Mutations in a minibinder against a MIP18 family-like protein

The target, a MIP18 family-like domain-containing protein: MVTKEEVIEVLKSCYDPEIPINIIDLGLVYGIEIKEDRVHIKMTLTAPGCPMGGLIAEDVKRKVEAIKGVKEAEVELVWEPPWTPDRISEDAMRKITE

The starting binder, 87 residues long: SIDAFLSPAEIEALKRALMREAVRRVSAAAEAMGFSPEMKRRLKKNYKKMLEELYEMFKGVSVSLFEVGVLRNAELFKLILPLIKRQ

The predicted pose of the binder on its target:
């Protein structure tokens, strides 16, 4: 049975195309739902209309589906609420300033 | 696309020039906000590292798409600068 923690760890290897900080630390992931062997990820991008948005969604889908016990992952791109820089984790902010 | 008329070395040089422009824009913004000389040096170093990661992640992307991504990165990073200075 896949856990939320396992999904989060994999999502930390997925990066925004405009800021190379992982999507968890950027605060782009709004929700993770797991139903047995299916995972649903609700996420946004740093700006609407990013031409590389489909590439990120596909990368997330592929990496989450590679987790043992995951049969299918679905990525839902949402634009509400819009992302703001205040969503960046304290860890990531510290690394940017270090 | 313009990539069809360029050698791999020319593509790399154009992408590198775009990265240098992004650094200039972020550095100018930090200067305008009154970052100390030490903070400006650290910011520039860390931002250059971020841009190197961007370059490696998107090596196969066209020059035009890379330009959009890099310059948008600079604009987004300028929005982060007030948060950095607040620390």
């Amino acid at each position: 049975m896949v856990t939320k923690e396992e999904v989060i760890e994999v999502l930390k290897s997925c990066y925004d195309p405009e800021i190379p900080i992982n999507i968890i630390d950027l605060g782009l992931v709004y929700g993770i739902e797991i139903k047995e062997d299916r995972v649903h990820i609700k996420m946004t991008l740093t700006a609407p209309g990013c031409p590389m948005g489909g590439l990120i969604a596909e990368d997330v889908k592929r990496k989450v589906e590679a987790i043992k016990g995951v049969k299918e992952a679905e990525v839902e791109l949402v634009w509400e609420p819009p992302w703001t820089p205040d969503r960046i984790s304290e860890d990531a902010m510290r690394k940017i300033t270090e | 696309s313009i990539d069809a008329f360029l050698s791999p070395a020319e593509i790399e040089a154009l992408k590198r020039a775009l990265m240098r422009e992004a650094v200039r824009r972020v550095s100018a913004a930090a200067e305008a906000m009154g970052f100390s000389p030490e903070m400006k040096r650290r910011l520039k170093k860390n931002y250059k590292k971020m841009l190197e990661e961007l370059y490696e992640m998107f090596k196969g992307v066209s020059v035009s798409l890379f330009e959009v991504g890099v310059l948008r990165n600079a604009e987004l990073f300028k929005l982060i600068l007030p948060l950095i200075k607040r620390q």

The site takes in two target loops, Tyr15 to Ile21 and Thr46 to Met52, and the partly helical stretch from Trp83 to Glu98. The binder lays its second helix mainly along the first loop, while its third helix reaches across all three segments. The structures and the changes in binding described here all come from computation, and none has been measured.

The first mutant is M50L, and predicted affinity decreases. The binder's Met50, on the second helix, rests against target Ile19, Pro20 and Ile21. With leucine the complex cannot be modelled reliably, so it is only an inference that a shorter, branched side chain fits this loop less well.

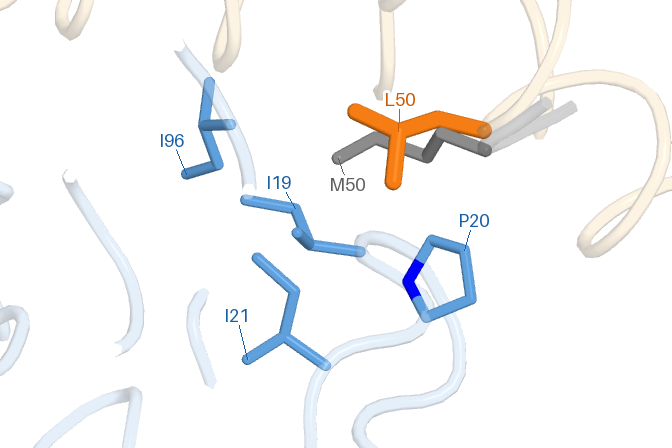
M50L near target Ile19, Pro20 and Ile21, with the old side chain in gray, the new one in orange and target residues in blue. The close-ups each come from a single predicted structure, whose polar contacts are dashed; the description keeps to bonds found in a majority of the models.

I84F, on the third helix, is also expected to hurt. The isoleucine contacts target Thr97, and the mutant has no dependable placement. An aromatic ring may be too bulky here.

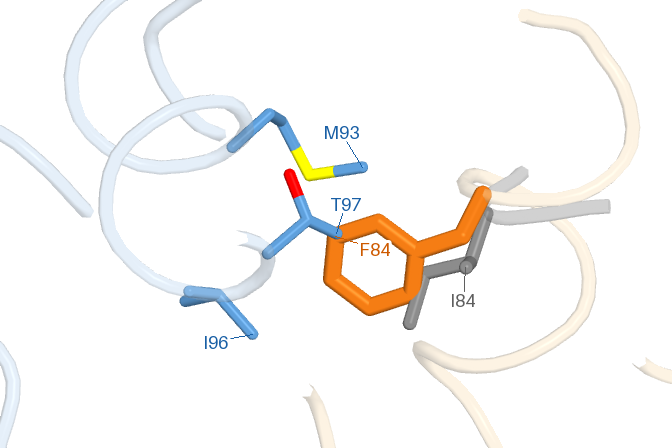
I84F beside target Met93, Ile96 and Thr97.

Combining M50R with L76D lowers predicted affinity sharply. Both original side chains touch target Ile19, and binder Leu76 also meets target Thr46. Burying charges against this largely nonpolar patch is probably costly, but no trustworthy structure emerges and the two effects cannot be separated.

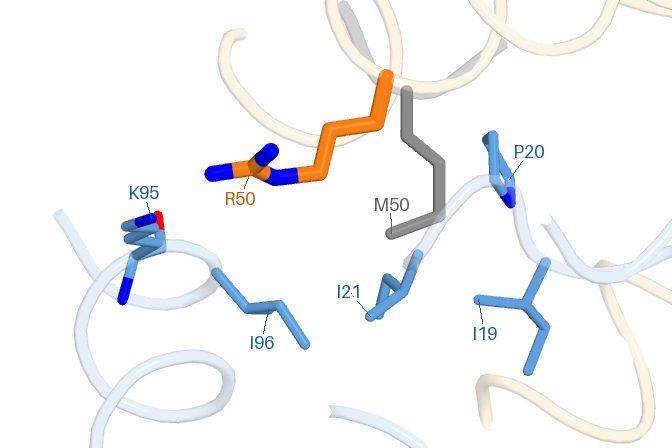
M50R, overlaid on the earlier design's pose, near target Ile19, Pro20 and Ile21.

Q87I leaves predicted affinity about the same. The binder's last residue goes from grazing target Met93 and Thr97 to resting against Met93, a contact that seems to count for little at the chain's end. The starting design stays in place.

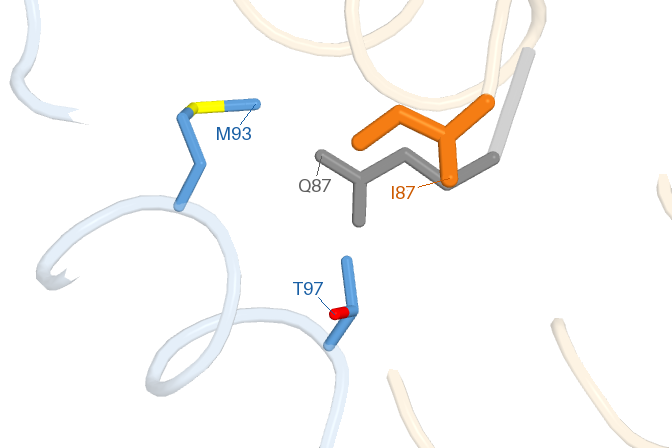
Q87I with target Met93 and Thr97.

With L83R, on the third helix, predicted affinity increases greatly. Leucine touched only target Pro85. Arginine hydrogen-bonds to the backbone of target Pro85, Asp86 and Ile88, lies against Asp86, Ile88 and Met93, and forms a salt bridge with Glu90. Its long, charged side chain seems well matched to backbone oxygens next to an acid. Nearby, binder Arg86 gains a salt bridge to target Asp86, although the second helix gives up some packing. This becomes the best design so far.

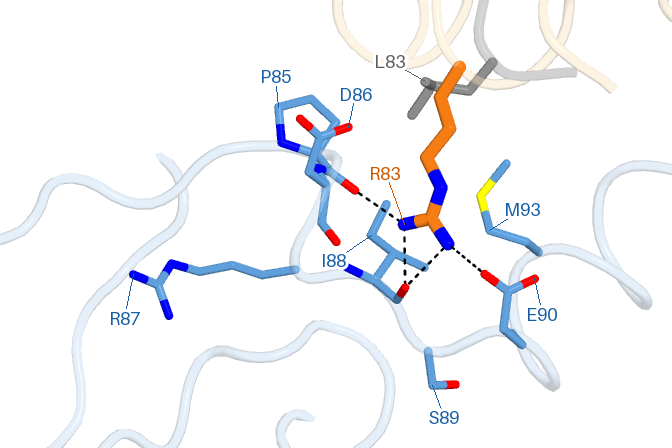
L83R among target Pro85, Asp86, Ile88, Glu90 and Met93.

On that background, R72K with I84M is expected to hurt badly. Lysine at binder position 72 still touches target Glu18 but loses the arginine's salt bridge, while methionine at 84 keeps target Thr97 and adds Ile96. The lost bridge is the likelier cause, though the pair does not isolate it.

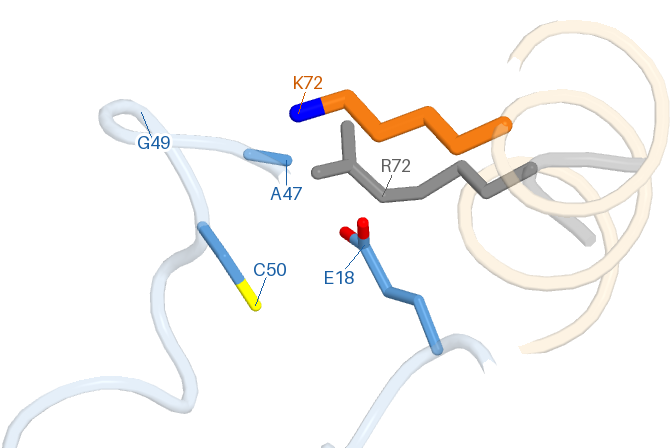
R72K near target Glu18, Ala47, Gly49 and Cys50.

M50R alone brings a large decrease in predicted affinity. The methionine was covering target Ile19 and Pro20, and the mutant cannot be placed with confidence. Arginine is thus unfavorable even without L76D, plausibly because this surface offers nothing to offset a charge.

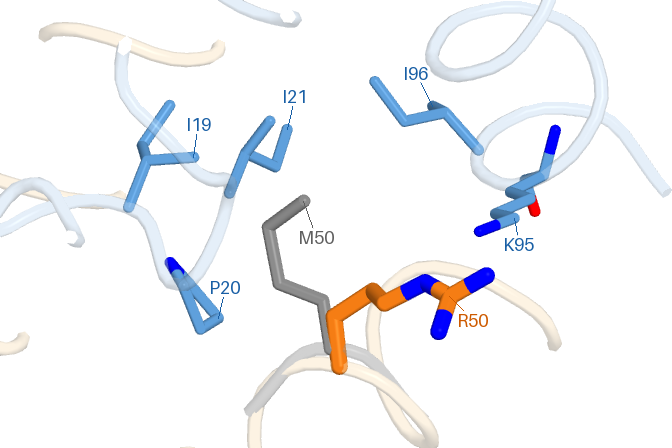
M50R, superimposed on the earlier design's pose, with target Ile19, Pro20, Ile21, Lys95 and Ile96.

Next come E53L and I80L together, and predicted affinity falls steeply. Binder position 53 touches target Pro20 either way. At position 80, leucine keeps target Ile88 but trades Met93 for Pro85. Binder Arg83 loses its hydrogen bond to target Asp86 and its packing on Ile88, and binder Arg86 loses its salt bridge. The altered branching may unsettle this corner, although E53L could contribute too.

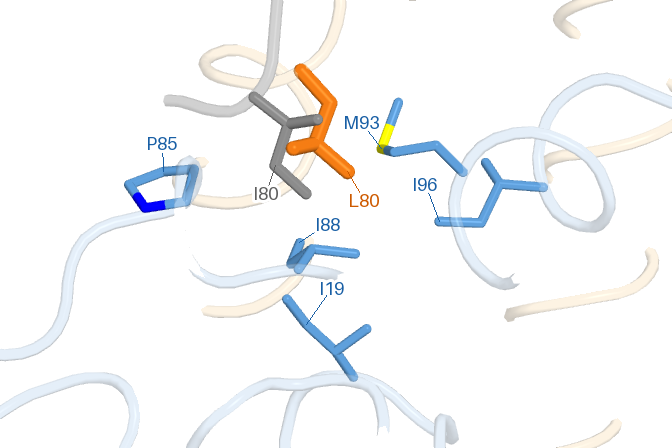
I80L among target Pro85, Ile88, Met93 and Ile96.

The double mutant M50E, R83W is expected to hurt a great deal. It puts an acid where methionine met target Ile19 and Pro20, and removes the arginine that bonded to the target's backbone and Glu90. Either could be responsible, and there is no reliable model to decide between them.

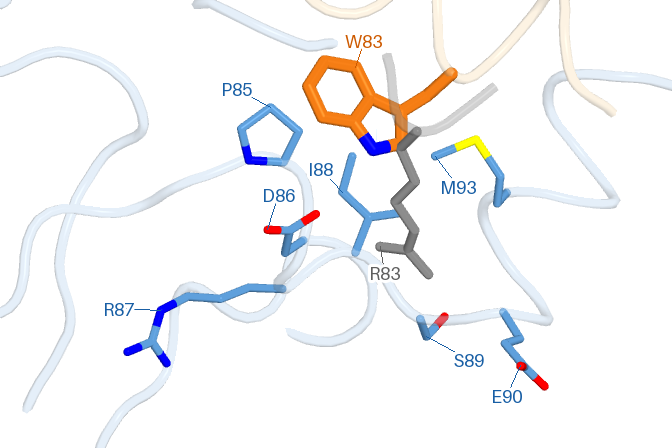
R83W beside target Pro85, Asp86, Ile88 and Glu90.

Predicted affinity decreases with R72E. The salt bridge to target Glu18 disappears and the new glutamate hardly reaches that residue, as one would expect of like charges. Both replacements at binder position 72 lose this bridge, which suggests that it matters.

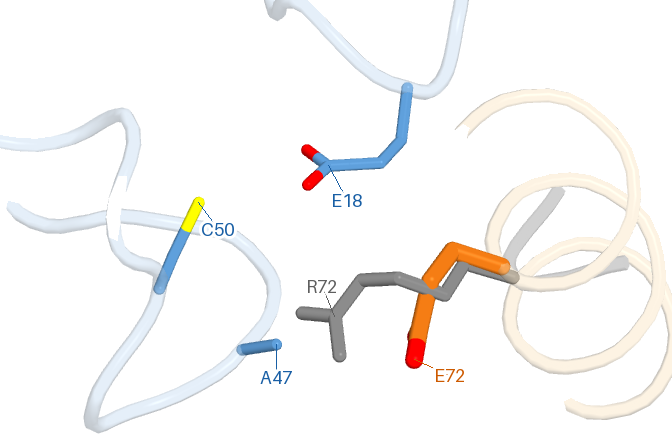
R72E with target Glu18, Ala47 and Cys50.

N46L, on the second helix, causes a large drop in predicted affinity. Asparagine hydrogen-bonds to the backbone of target Ile96 and Thr97. Leucine is similar in size and touches the same residues, but cannot make those bonds, so the amide appears to be what counts. Binder Arg83 also loses its bond to target Asp86.

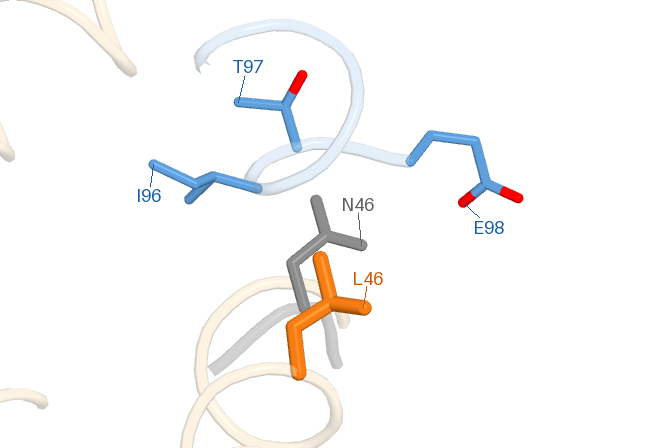
N46L beside target Ile96, Thr97 and Glu98.

Farther along that helix, F58H is expected to help. Histidine keeps a ring against target Pro17, as phenylalanine did, and adds a hydrogen bond to its backbone. Binder Met57 also picks up target Tyr15 and Pro17, and binder Leu54 picks up target Glu18. A ring with a polar nitrogen probably seats the helix better on this loop. F58H joins L83R in the best design so far.

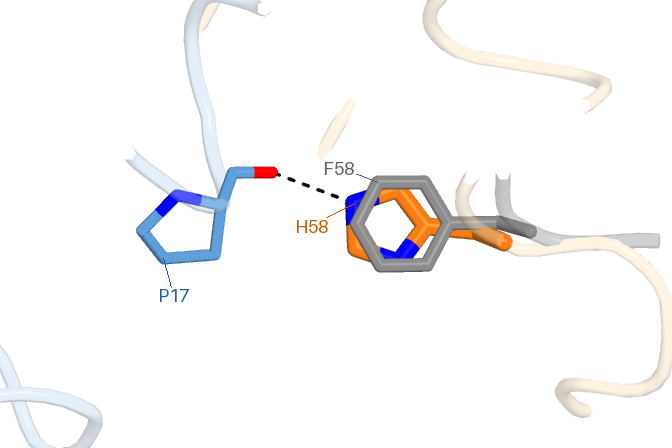
F58H next to target Pro17.

E75A makes no appreciable difference to predicted affinity. Although it sits on the binder's third helix, neither glutamate nor alanine keeps up any contact with the target.

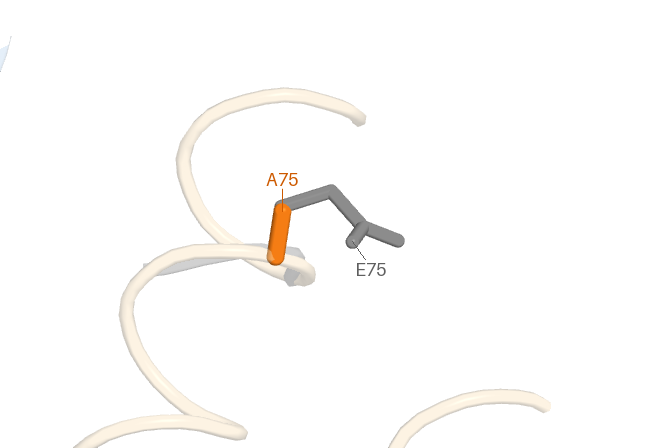
E75A, with no target residue close enough to draw.

N73G is expected to hurt. The binder's asparagine hydrogen-bonds to the backbone of target Glu18, whereas glycine only brushes Glu18 and Ile19, and the second helix's packing rearranges. The missing bond is a likely cause, and glycine may also loosen the third helix.

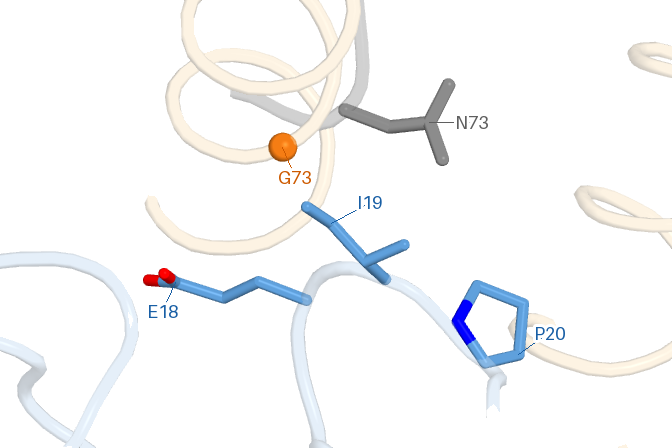
N73G near target Glu18, Ile19 and Pro20.

With K40E, predicted affinity is essentially unchanged. This second-helix position has no lasting contact with the target before or after, which presumably explains why its charge can be reversed.

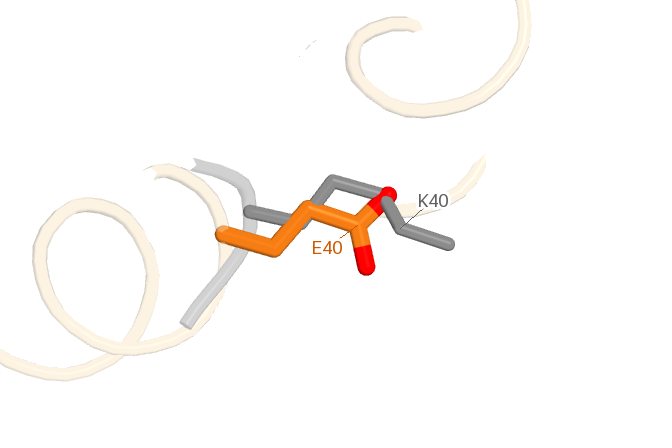
K40E, with no target residue near enough to show.

L76T and L79R together increase predicted affinity. Threonine preserves the leucine's contacts with target Ile19, Thr46 and Trp83. At binder position 79, a leucine that scarcely reached target Pro85 becomes an arginine that lies against Trp83 and hydrogen-bonds to the backbone of Thr46 and Trp83. Binder His58 and Leu65 also gain contact with target Met52. The new bonds are an attractive explanation, but neither mutation is tested alone. Both are carried into the best design so far.

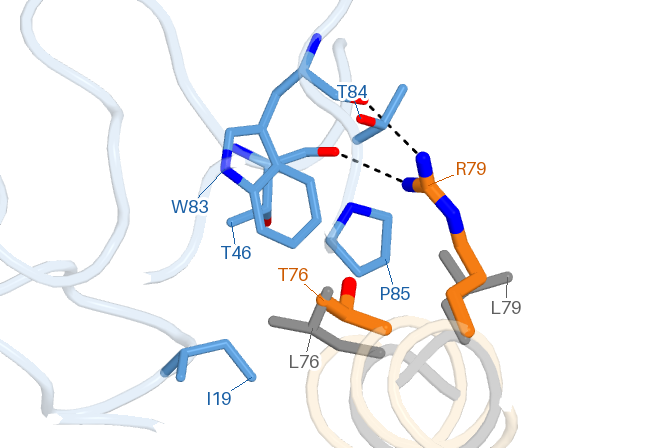
L76T and L79R with target Ile19, Thr46, Trp83 and Pro85.

R83V then leaves predicted affinity about level. Valine touches target Pro85 and Met93, but gives up the backbone hydrogen bonds and the salt bridge to Glu90. Given the large effect of L83R earlier, the contacts do not explain this. Perhaps binder Arg79 now secures this region well enough to make a second anchor dispensable. The binder keeps Arg83.

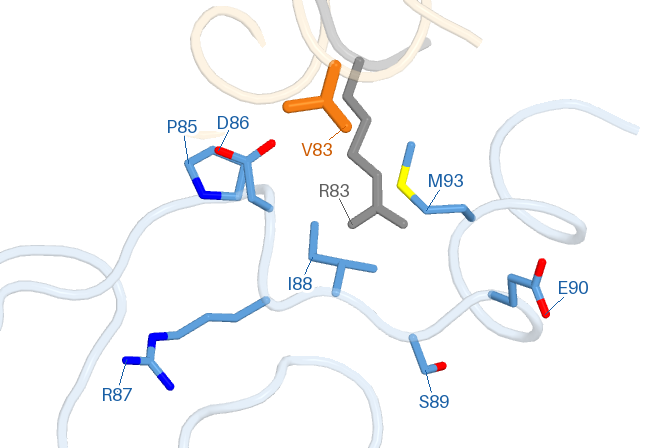
R83V among target Pro85, Asp86, Ile88, Glu90 and Met93.

F77L is expected neither to help nor to hurt. The binder's phenylalanine leans on target Ile96, while leucine makes no consistent contact, so that packing seems to contribute little. The mutation is not kept.

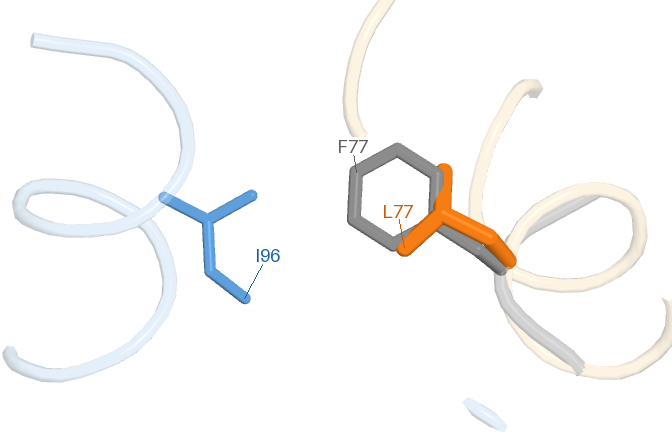
F77L near target Ile96.

For L54Y with F77I, predicted affinity again holds roughly steady. Tyrosine keeps target Glu18 but loses Pro20, and position 77 switches from target Ile96 to Ile19. The changes may be individually neutral or may cancel, and neither is retained.

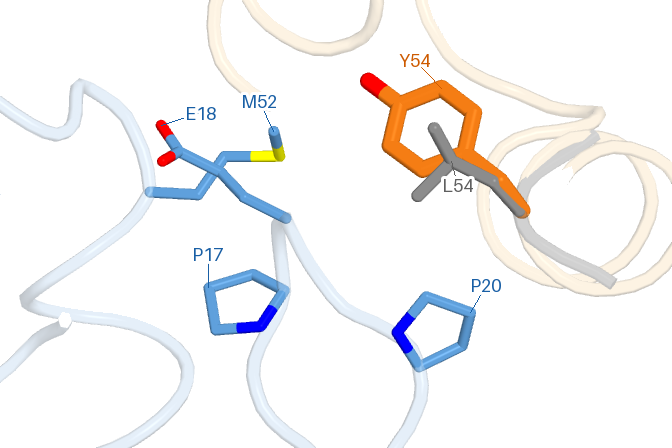
L54Y with target Pro17, Glu18, Pro20 and Met52.

The best design overall carries F58H, L76T, L79R and L83R. Its interface is modelled with confidence, and its predicted affinity is far above that of the start.

Its sequence: SIDAFLSPAEIEALKRALMREAVRRVSAAAEAMGFSPEMKRRLKKNYKKMLEELYEMHKGVSVSLFEVGVLRNAETFKRILPRIKRQ

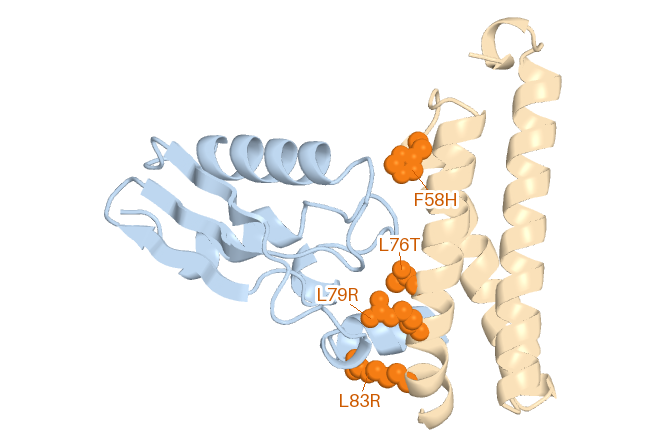
The whole final complex, with the target in pale blue, the binder in pale orange and the side chains changed by F58H, L76T, L79R and L83R as orange spheres.

The predictions favor a binder that offers hydrogen bonds to this target's exposed backbone while covering its nonpolar patches. On the binder, that means asparagine at 46 for the backbone of target Ile96, histidine at 58 for Pro17, and asparagine at 73 for Glu18. Arginine is favored at 72, where it pairs with target Glu18, and at 79, alongside threonine at 76, where it reaches target Thr46 and Trp83. Arginine at 83 is strongly favored over leucine, although valine does about as well once binder Thr76 and Arg79 are present.

For packing, the predictions favor methionine at binder position 50, over target Ile19 and Pro20, and isoleucine at 84, against target Thr97. Isoleucine at 80 also looks worth keeping, though the evidence comes from a double mutant. They argue against a charge or a leucine at 50, phenylalanine at 84, an acid at 72, and removing the amides at 46 and 73. Binder positions 40, 75, 77 and 87 accept the substitutions tried with little change in predicted affinity.